Student: The target is GTPase-activating protein RacGAP84C-like, from Venturia canescens.

Target sequence: MASTLDSTKPLGGNIANYVPEKLPYVPPLVTACIKEIELLSEVGMSMYKENGDLAIAKVLVREYRRSKKVPDLKGVDIHTLESTLRLFLASLSEPLIIEEFRDPFVTAALMTDKKKKDAALSEAIILLPAPNLHTLSYLIHHLRFISKLSSTNHYNRLAVVFGRILVAGRSRCLASSLYILHPEDQEEVVQSLLEMDVSYDSFLPFKSQDS

Starting minibinder sequence: MSEEEREELERLHREAEELLEELAREGGLPERMEENLRENLRFNYEAFKRDPRSPAFEILERILTALVTFARARR

A model of the two together, with the target as the first chain:
């Protein structure tokens, strides 16, 4: 039986269903998890490698989706916060890089010329719906910050962790080409976004100094 | 906003809308992308009119650049 509550999003919903009315359009759970993760992070710590307590993470996501209020994150283990963020994003009815918008990202990620690749990625990002754009930008900024805490390059591992979460897997172009999207393509998109020579703040379409 | 800024805003906005309409007529855009682009163009146009210090003008320029690139890729 489908949900009978017309004003609630009982399960799934896309990212737009969770963003605030005021800019930036980033779900409060996402910002709260990221802020707490960054506060708790330390140089040399391995981020997004181990699962936290998945039972707790599932409860936090379910509470947020039911109430639309960020639960109390104080005292929650850092890896459980990471798991909460991943589970929330994975539970959306569609990933941030939606099927209808995905092909420019994949095409850009497959380019070999770094300058052309970054330009193509920038153009792909700006095409996203504002909730998706803002949340993706906020998330990638976070992942780049976390990666800088380690002496090793974590972009490959983060791309594996977030590829299927962030990028739609099914190709809309099946009728016109045999372009089958493999998990490696999803990972390459995320890898390429992490590697861009750009500040992700530049994709936020508002910079009111008075707000 | 200066008269020059207003004229450039109107030119940029018109050019982007015209290209979007051409792409839409040719069936080159998913319906959801077309709707989103219309909303983004209108949002940033109005945002810049309300506050010329807003980065909305730069965002409009990036949208136009993306539309030009998208149109070239189809041809």
């Amino acid at each position: 039986m489908a949900s009978t509550l017309d004003s609630t999003k009982p399960l799934g919903g896309n990212i737009a269903n969770y963003v605030p009315e005021k800019l930036p359009y980033v779900p409060p759970l996402v910002t709260a998890c990221i802020k707490e993760i960054e506060l708790l992070s330390e140089v040399g710590m391995s981020m997004y490698k181990e699962n936290g307590d998945l039972a707790i993470a599932k409860v936090l996501v379910r509470e947020y989706r039911r109430s639309k209020k960020v639960p109390d994150l104080k005292g929650v283990d850092i890896h459980t916060l990471e798991s909460t963020l991943r589970l929330f994003l994975a539970s959306l009815s569609e990933p941030l890089i939606i099927e209808e918008f995905r092909d420019p990202f994949v095409t850009a990620a497959l380019m070999t010329d770094k300058k052309k690749k970054d330009a193509a990625l920038s153009e792909a990002i700006i095409l996203l719906p504002a909730p998706n754009l803002h949340t993706l930008s906020y998330l990638i900024h976070h992942l780049r910050f976390i990666s800088k805490l380690s002496s090793t390059n974590h972009y490959n591992r983060l791309a594996v962790v977030f590829g299927r979460i962030l990028v739609a897997g099914r190709s809309r172009c099946l009728a016109s080409s045999l372009y089958i999207l493999h998990p490696e393509d999803q990972e390459e998109v995320v890898q390429s976004l992490l590697e861009m020579d750009v500040s992700y703040d530049s994709f936020l379409p508002f910079k009111s100094q008075d707000s | 906003m200066s008269e020059e800024e207003r004229e450039e805003l109107e030119r940029l906005h018109r050019e982007a809308e015209e290209l979007l309409e051409e792409l839409a007529r040719e069936g080159g855009l998913p319906e959801r992308m077309e709707e989103n682009l219309r909303e983004n163009l209108r949002f940033n146009y109005e945002a810049f009119k309300r506050d010329p210090r807003s980065p909305a003008f730069e965002i409009l320029e990036r949208i136009l650049t993306a539309l030009v690139t998208f149109a070239r890729a189809r041809r």

Tutor: Every structure and every gain, loss or neutral effect here is computed, not measured.

Student: What happens with tryptophan in place of both Asn36 and Arg62 in the binder?

Tutor: The modelled interaction gets much weaker. Asn36, on helix 2, hydrogen bonds to the target's Leu127 backbone, and Arg62, on helix 3, to its Ser202 backbone. Bulky indole rings probably cannot reproduce those bonds, but the variant has no reliable placement to inspect.

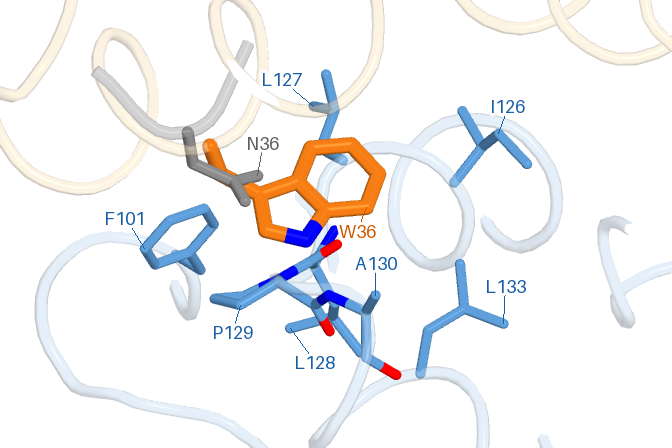
Tryptophan in place of Asn36, overlaid on the earlier pose near target Phe101, Leu127 and Pro129, with the old side chain gray, the new orange and target residues blue. In every panel, a dashed line is a polar contact in that particular model; some don't hold up in repeat predictions, and the text doesn't count them.

Student: And serine in place of Arg32, with valine in place of Thr65?

Tutor: Predicted affinity is far lower. Arg32, on helix 2, forms salt bridges with target Glu94 and Glu100, while Thr65, on helix 3, rests against target Glu123. Serine shortens one side chain and valine removes a hydroxyl beside an acid. Either could matter, and the new binding geometry is uncertain.

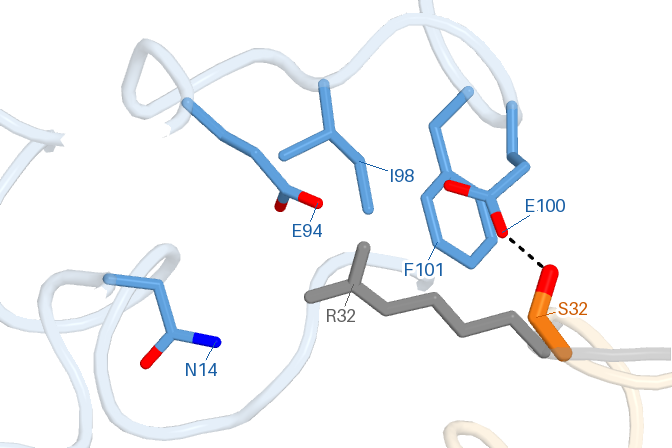
Serine in place of Arg32, with target Glu94, Glu100 and Phe101.

Student: What about aspartate in place of Ser54 and isoleucine in place of Pro55?

Tutor: This variant is predicted to bind much worse. In the binder's loop, Ser54 grazes target Pro205, and Pro55 lies against target Phe206 and Lys207. The mutations may reshape the loop, though no dependable pose emerges to show it.

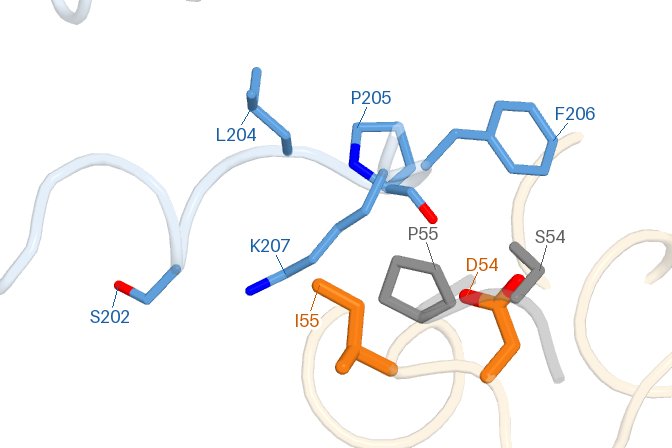
Aspartate in place of Ser54 and isoleucine in place of Pro55, with target Pro205, Phe206 and Lys207.

Student: How does leucine in place of Arg32 fare, alongside tyrosine in place of Phe70?

Tutor: The pair is predicted to be strongly deleterious. Leucine offers nothing polar to the target glutamates near Arg32, and tyrosine adds a hydroxyl on helix 3, where Phe70 only brushes target Pro104. The complex is too uncertain to assign blame, and the starting design remains the best design so far.

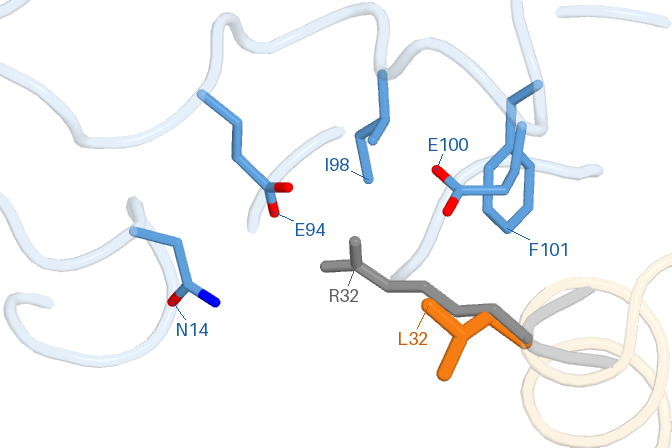
Leucine in place of Arg32, overlaid on the earlier pose near target Glu94, Ile98 and Glu100.

Student: What of phenylalanine in place of Leu37 and lysine in place of Arg62?

Tutor: They are expected to reduce affinity. On helix 2, phenylalanine meets target Leu127 just as leucine does. Lysine still touches target Ile126, but loses the contact with Phe203 and the bond to the Ser202 backbone. That suggests positive charge alone cannot replace arginine's reach and broad hydrogen-bonding tip.

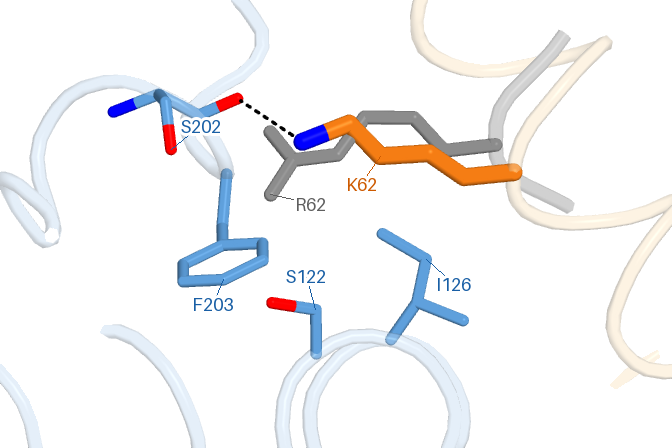
Lysine in place of Arg62, with target Ile126, Ser202 and Phe203.

Student: And glutamine in place of Arg32, with histidine in place of Pro55?

Tutor: The modelled interaction gets much stronger, and both mutations carry forward. Gln32 gives up the salt bridges but stays against target Phe101, so those bridges appear dispensable. His55 hydrogen bonds to the backbone of target Asp201, which proline's side chain cannot do, and touches Ser202 and Lys207.

Elsewhere, binder Phe43 gains target Leu23 and Tyr25, binder Asn36 trades target Phe101 for Leu128, and binder Pro30 leaves target Glu100. The interface seems to settle differently, and neither mutation can take sole credit.

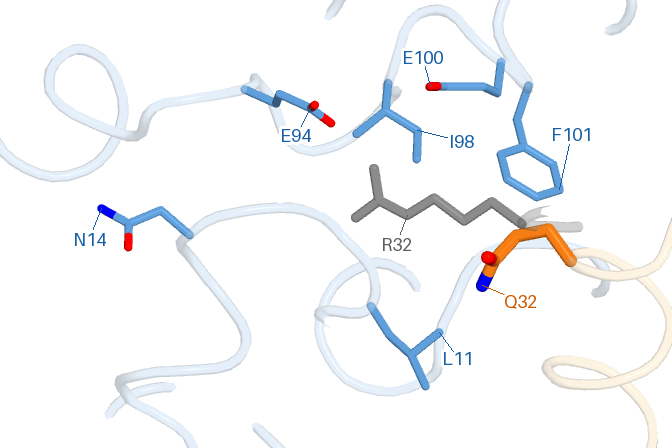
Glutamine in place of Arg32, with target Glu94, Glu100 and Phe101.

Student: From there, what about tyrosine in place of Leu37 and leucine in place of Ala66?

Tutor: That variant is predicted to bind far worse than the best design so far. Ala66, on helix 3, sits just within reach of target Glu123 and Ile126. Enlarging both binder residues may crowd this stretch of target helix, although there is no trustworthy pose to confirm it.

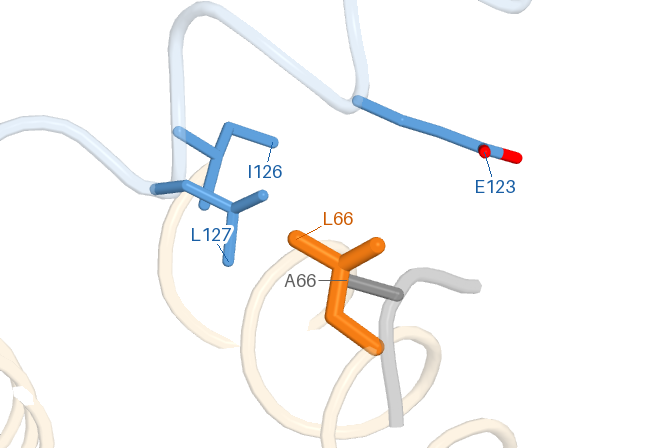
Leucine in place of Ala66, with target Glu123, Ile126 and Leu127.

Student: What comes of arginine in place of Glu7 and histidine in place of Asn40?

Tutor: Predicted affinity is higher, so both join the best design so far. On helix 2, Asn40 only skims target Ile126 and Leu133. His40 hydrogen bonds to the target backbone at Ile126 and Leu128 and fits against Ile126, Ala130 and Leu133, while binder Phe43 gains target Pro205.

A ring with polar nitrogens suits a nonpolar patch edged by exposed backbone. Position 7, on helix 1, makes no lasting target contact with either side chain, so histidine is the likelier cause, though no variant isolates it.

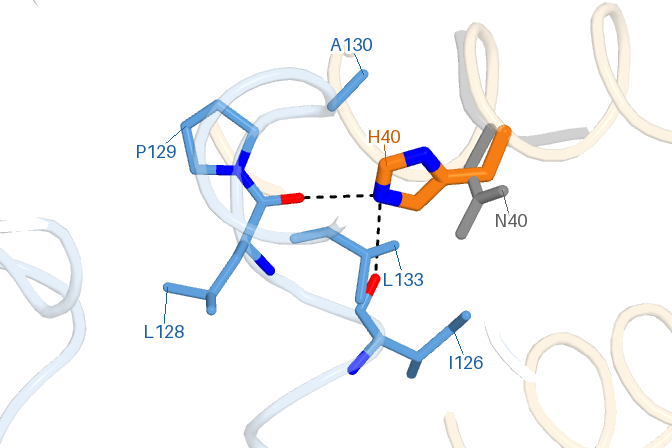
Histidine in place of Asn40, with target Ile126, Leu128, Ala130 and Leu133.

Student: How about glutamine in place of Arg53 and lysine in place of Thr69?

Tutor: Together they are predicted to be roughly neutral, and neither is kept. On helix 3, Thr69's hydrogen bond to target Glu123 becomes a salt bridge from lysine, plausibly an even trade. In the loop, glutamine loses only Arg53's faint contact with target Lys207.

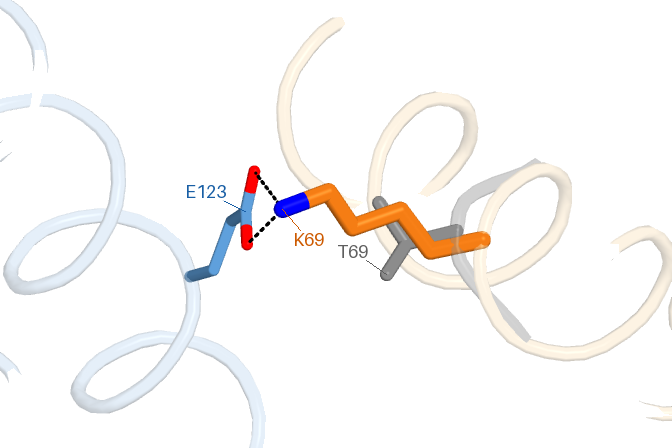
Lysine in place of Thr69, with target Glu123.

Student: And valine in place of Arg62, with arginine in place of Ala66?

Tutor: The modelled interaction gets weaker. Valine touches target Ser122, Glu123 and Ile126 but cannot make Arg62's hydrogen bonds to target Ser122 and Ser202. Arg66 gains a salt bridge to target Glu123, while binder Thr69 loses its bond to that acid and binder Leu37 leaves target Leu127. New contacts from binder Phe43 and Ile59 apparently do not compensate.

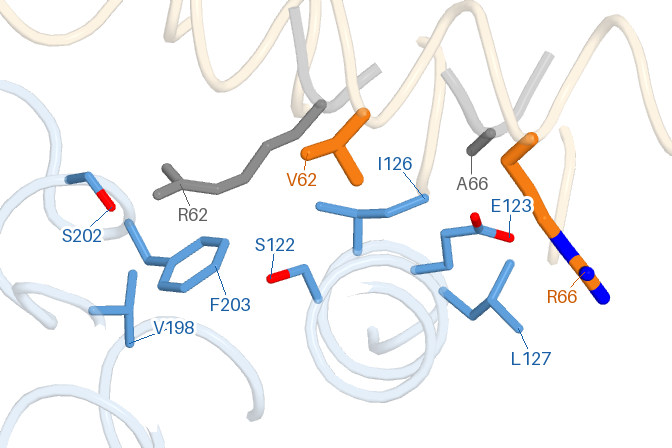
Valine in place of Arg62 and arginine in place of Ala66, with target Ser122, Glu123, Ile126 and Ser202.

Student: What happens with leucine in place of Gln32 and threonine in place of Ile63?

Tutor: They are expected to reduce affinity sharply. Gln32 lies against target Phe101, and Ile63, on helix 3, against target Ile126. The variant cannot be placed reliably, but a smaller, polar threonine probably covers that hydrophobic spot poorly. Leucine at 32 again accompanies a large loss, again with a second mutation clouding the cause.

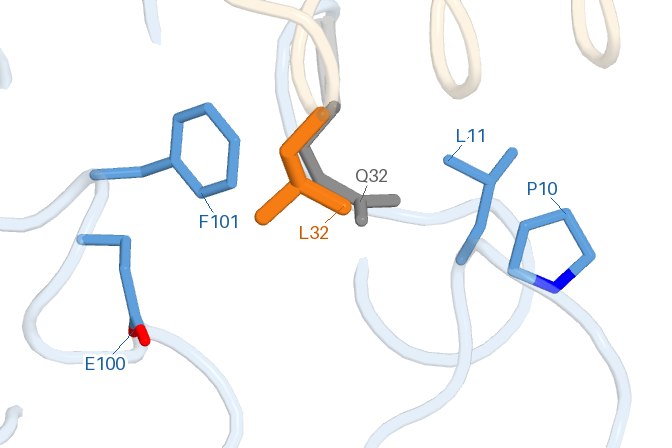
Leucine in place of Gln32, with target Glu100 and Phe101.

Student: What about serine in place of Leu37 and methionine in place of Phe43?

Tutor: Predicted affinity is much lower. Leu37 covers target Ile126 and Leu127, whereas serine scarcely reaches Leu127. Methionine keeps Phe43's contacts with target Leu23, Tyr25 and Ala130 but misses Pro205, and binder Ala47 and Arg50 both leave target Phe206. Hydrophobic packing seems to loosen along helix 2.

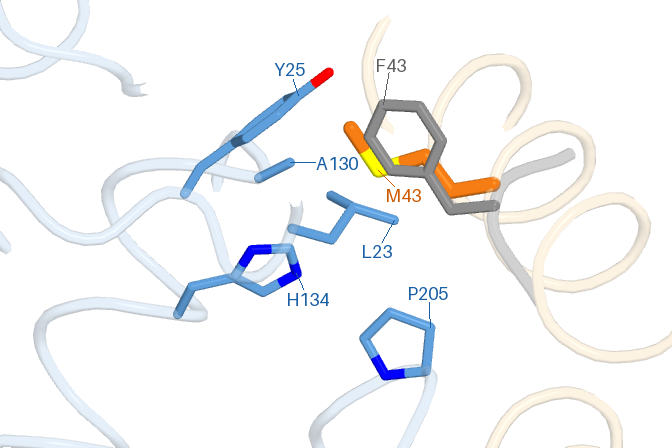
Methionine in place of Phe43, with target Leu23, Tyr25, Ala130 and Pro205.

Student: And phenylalanine in place of Met33, with tyrosine in place of Ala66?

Tutor: This combination is predicted to be highly deleterious. Met33, on helix 2, spans target Phe101 and Leu127, but both new rings rest only on Leu127. The binder shifts, separating its Phe43 from target Pro205 and its Arg62 from target Ser122 and Ile126. The added bulk may be pushing it out of position.

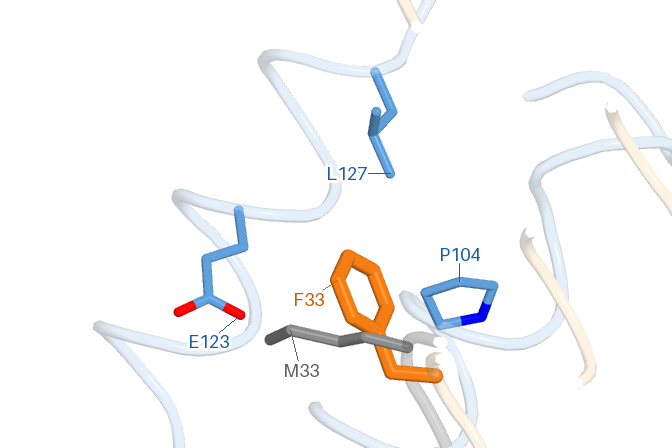
Phenylalanine in place of Met33, with the old binder overlaid on the new pose near target Pro104, Glu123 and Leu127.

Student: How does arginine in place of Asn36 do, with glutamate in place of Asp51?

Tutor: The variant is predicted to bind much worse. Asn36 bonds to the target's Leu127 backbone and nestles against its Leu128 and Pro129, while Asp51, in the binder's loop, has no stable target contact. The new arrangement is unresolved, but arginine, like tryptophan earlier, may be too large for this spot.

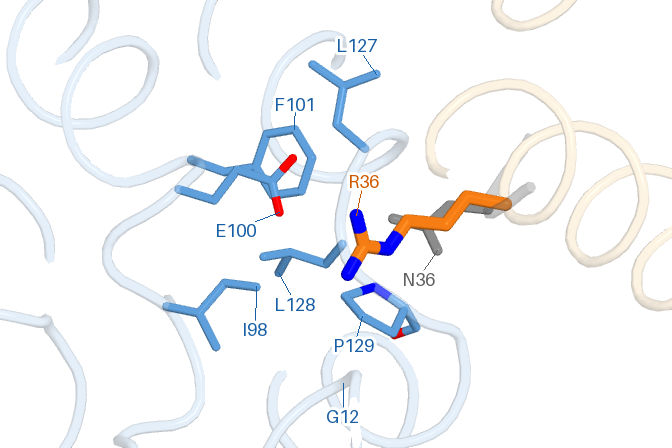
Arginine in place of Asn36, with target Leu127, Leu128 and Pro129.

Student: What of tyrosine in place of Met33 and phenylalanine in place of Ile59?

Tutor: Predicted affinity is lower. Tyrosine keeps methionine's target partners, Phe101 and Leu127. On helix 3, Phe59 retains target Phe203 but swaps Leu204 for Leu133. Binder His40, Phe43 and Arg62 lose packing against target Ile126, Pro205 and Ser202 respectively, suggesting that the larger rings disturb the surrounding fit.

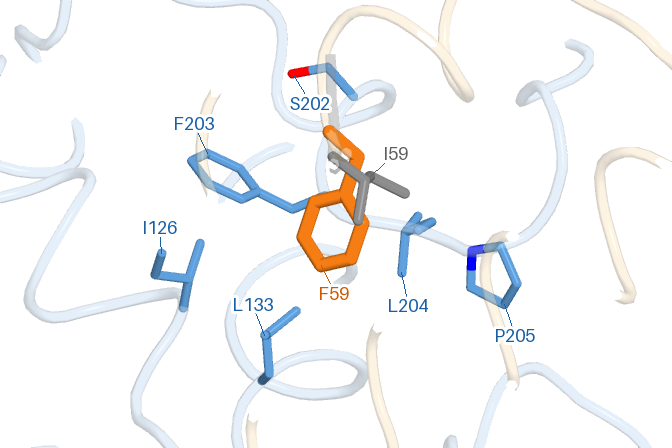
Phenylalanine in place of Ile59, with target Leu133, Phe203 and Leu204.

Student: And isoleucine in place of His55, with asparagine in place of Glu58?

Tutor: The modelled interaction gets far weaker. Isoleucine touches target Asp201 and Ser202, as histidine does, and on helix 3 asparagine loses only Glu58's glancing contact with Ser202. These local changes hardly explain the drop. The effect may be indirect: binder Arg50 leaves target Phe206, and binder Arg62 loses both target Ile126 and its bond to the Ser202 backbone.

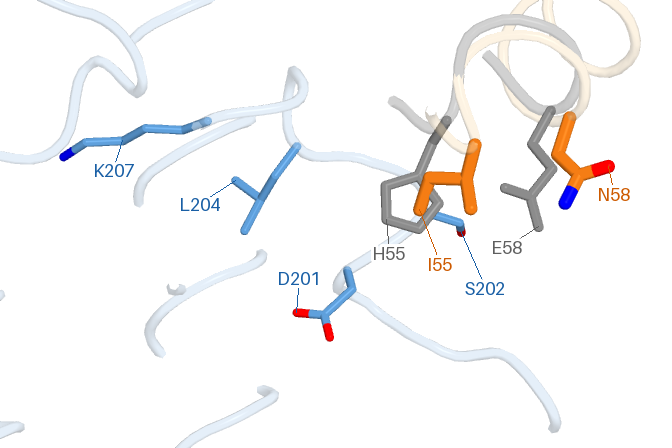
Isoleucine in place of His55 and asparagine in place of Glu58, with target Asp201 and Ser202.

Student: Which design is best overall?

Tutor: The one with arginine in place of Glu7, glutamine in place of Arg32, histidine in place of Asn40 and histidine in place of Pro55. It is predicted to bind far better than the start, with a confidently modelled interface.

Final sequence: MSEEERRELERLHREAEELLEELAREGGLPEQMEENLREHLRFNYEAFKRDPRSHAFEILERILTALVTFARARR

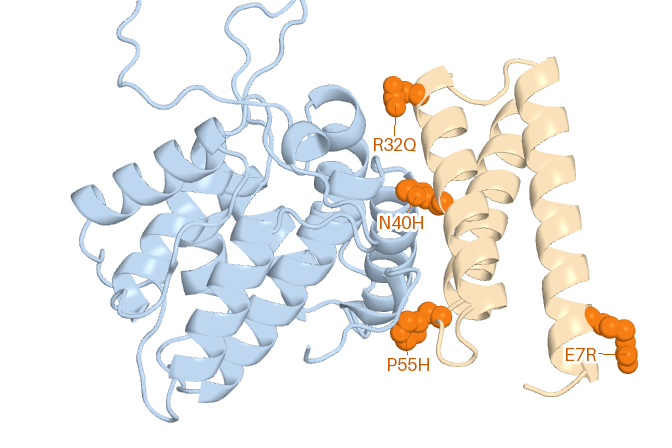
The final complex, with the target pale blue, the binder pale orange and the side chains that differ from the start as orange spheres.

Student: So what does this target want from a binder?

Tutor: Mutations come in pairs here, so individual preferences are inferences. The predictions favor nonpolar side chains of moderate size, binder Met33, Leu37 and Ile63, around target Ile126 and Leu127, with binder Ile59 on target Phe203 and Leu204. They also favor an aromatic ring at binder position 43, reaching target Leu23, Tyr25 and Pro205.

Around that core, they favor hydrogen bonds to the target backbone from the binder's compact Asn36, ring-shaped His40 and long Arg62. Polar Gln32 and His55 do well together, and either threonine or lysine at binder position 69 can meet target Glu123.

They disfavor combinations that put bulky residues at binder positions 36 or 66, add aromatic rings at 33, 37 or 59, make 37 or 63 small and polar, or replace Arg62. Overall, the predictions favor close fit and backbone hydrogen bonds over additional salt bridges.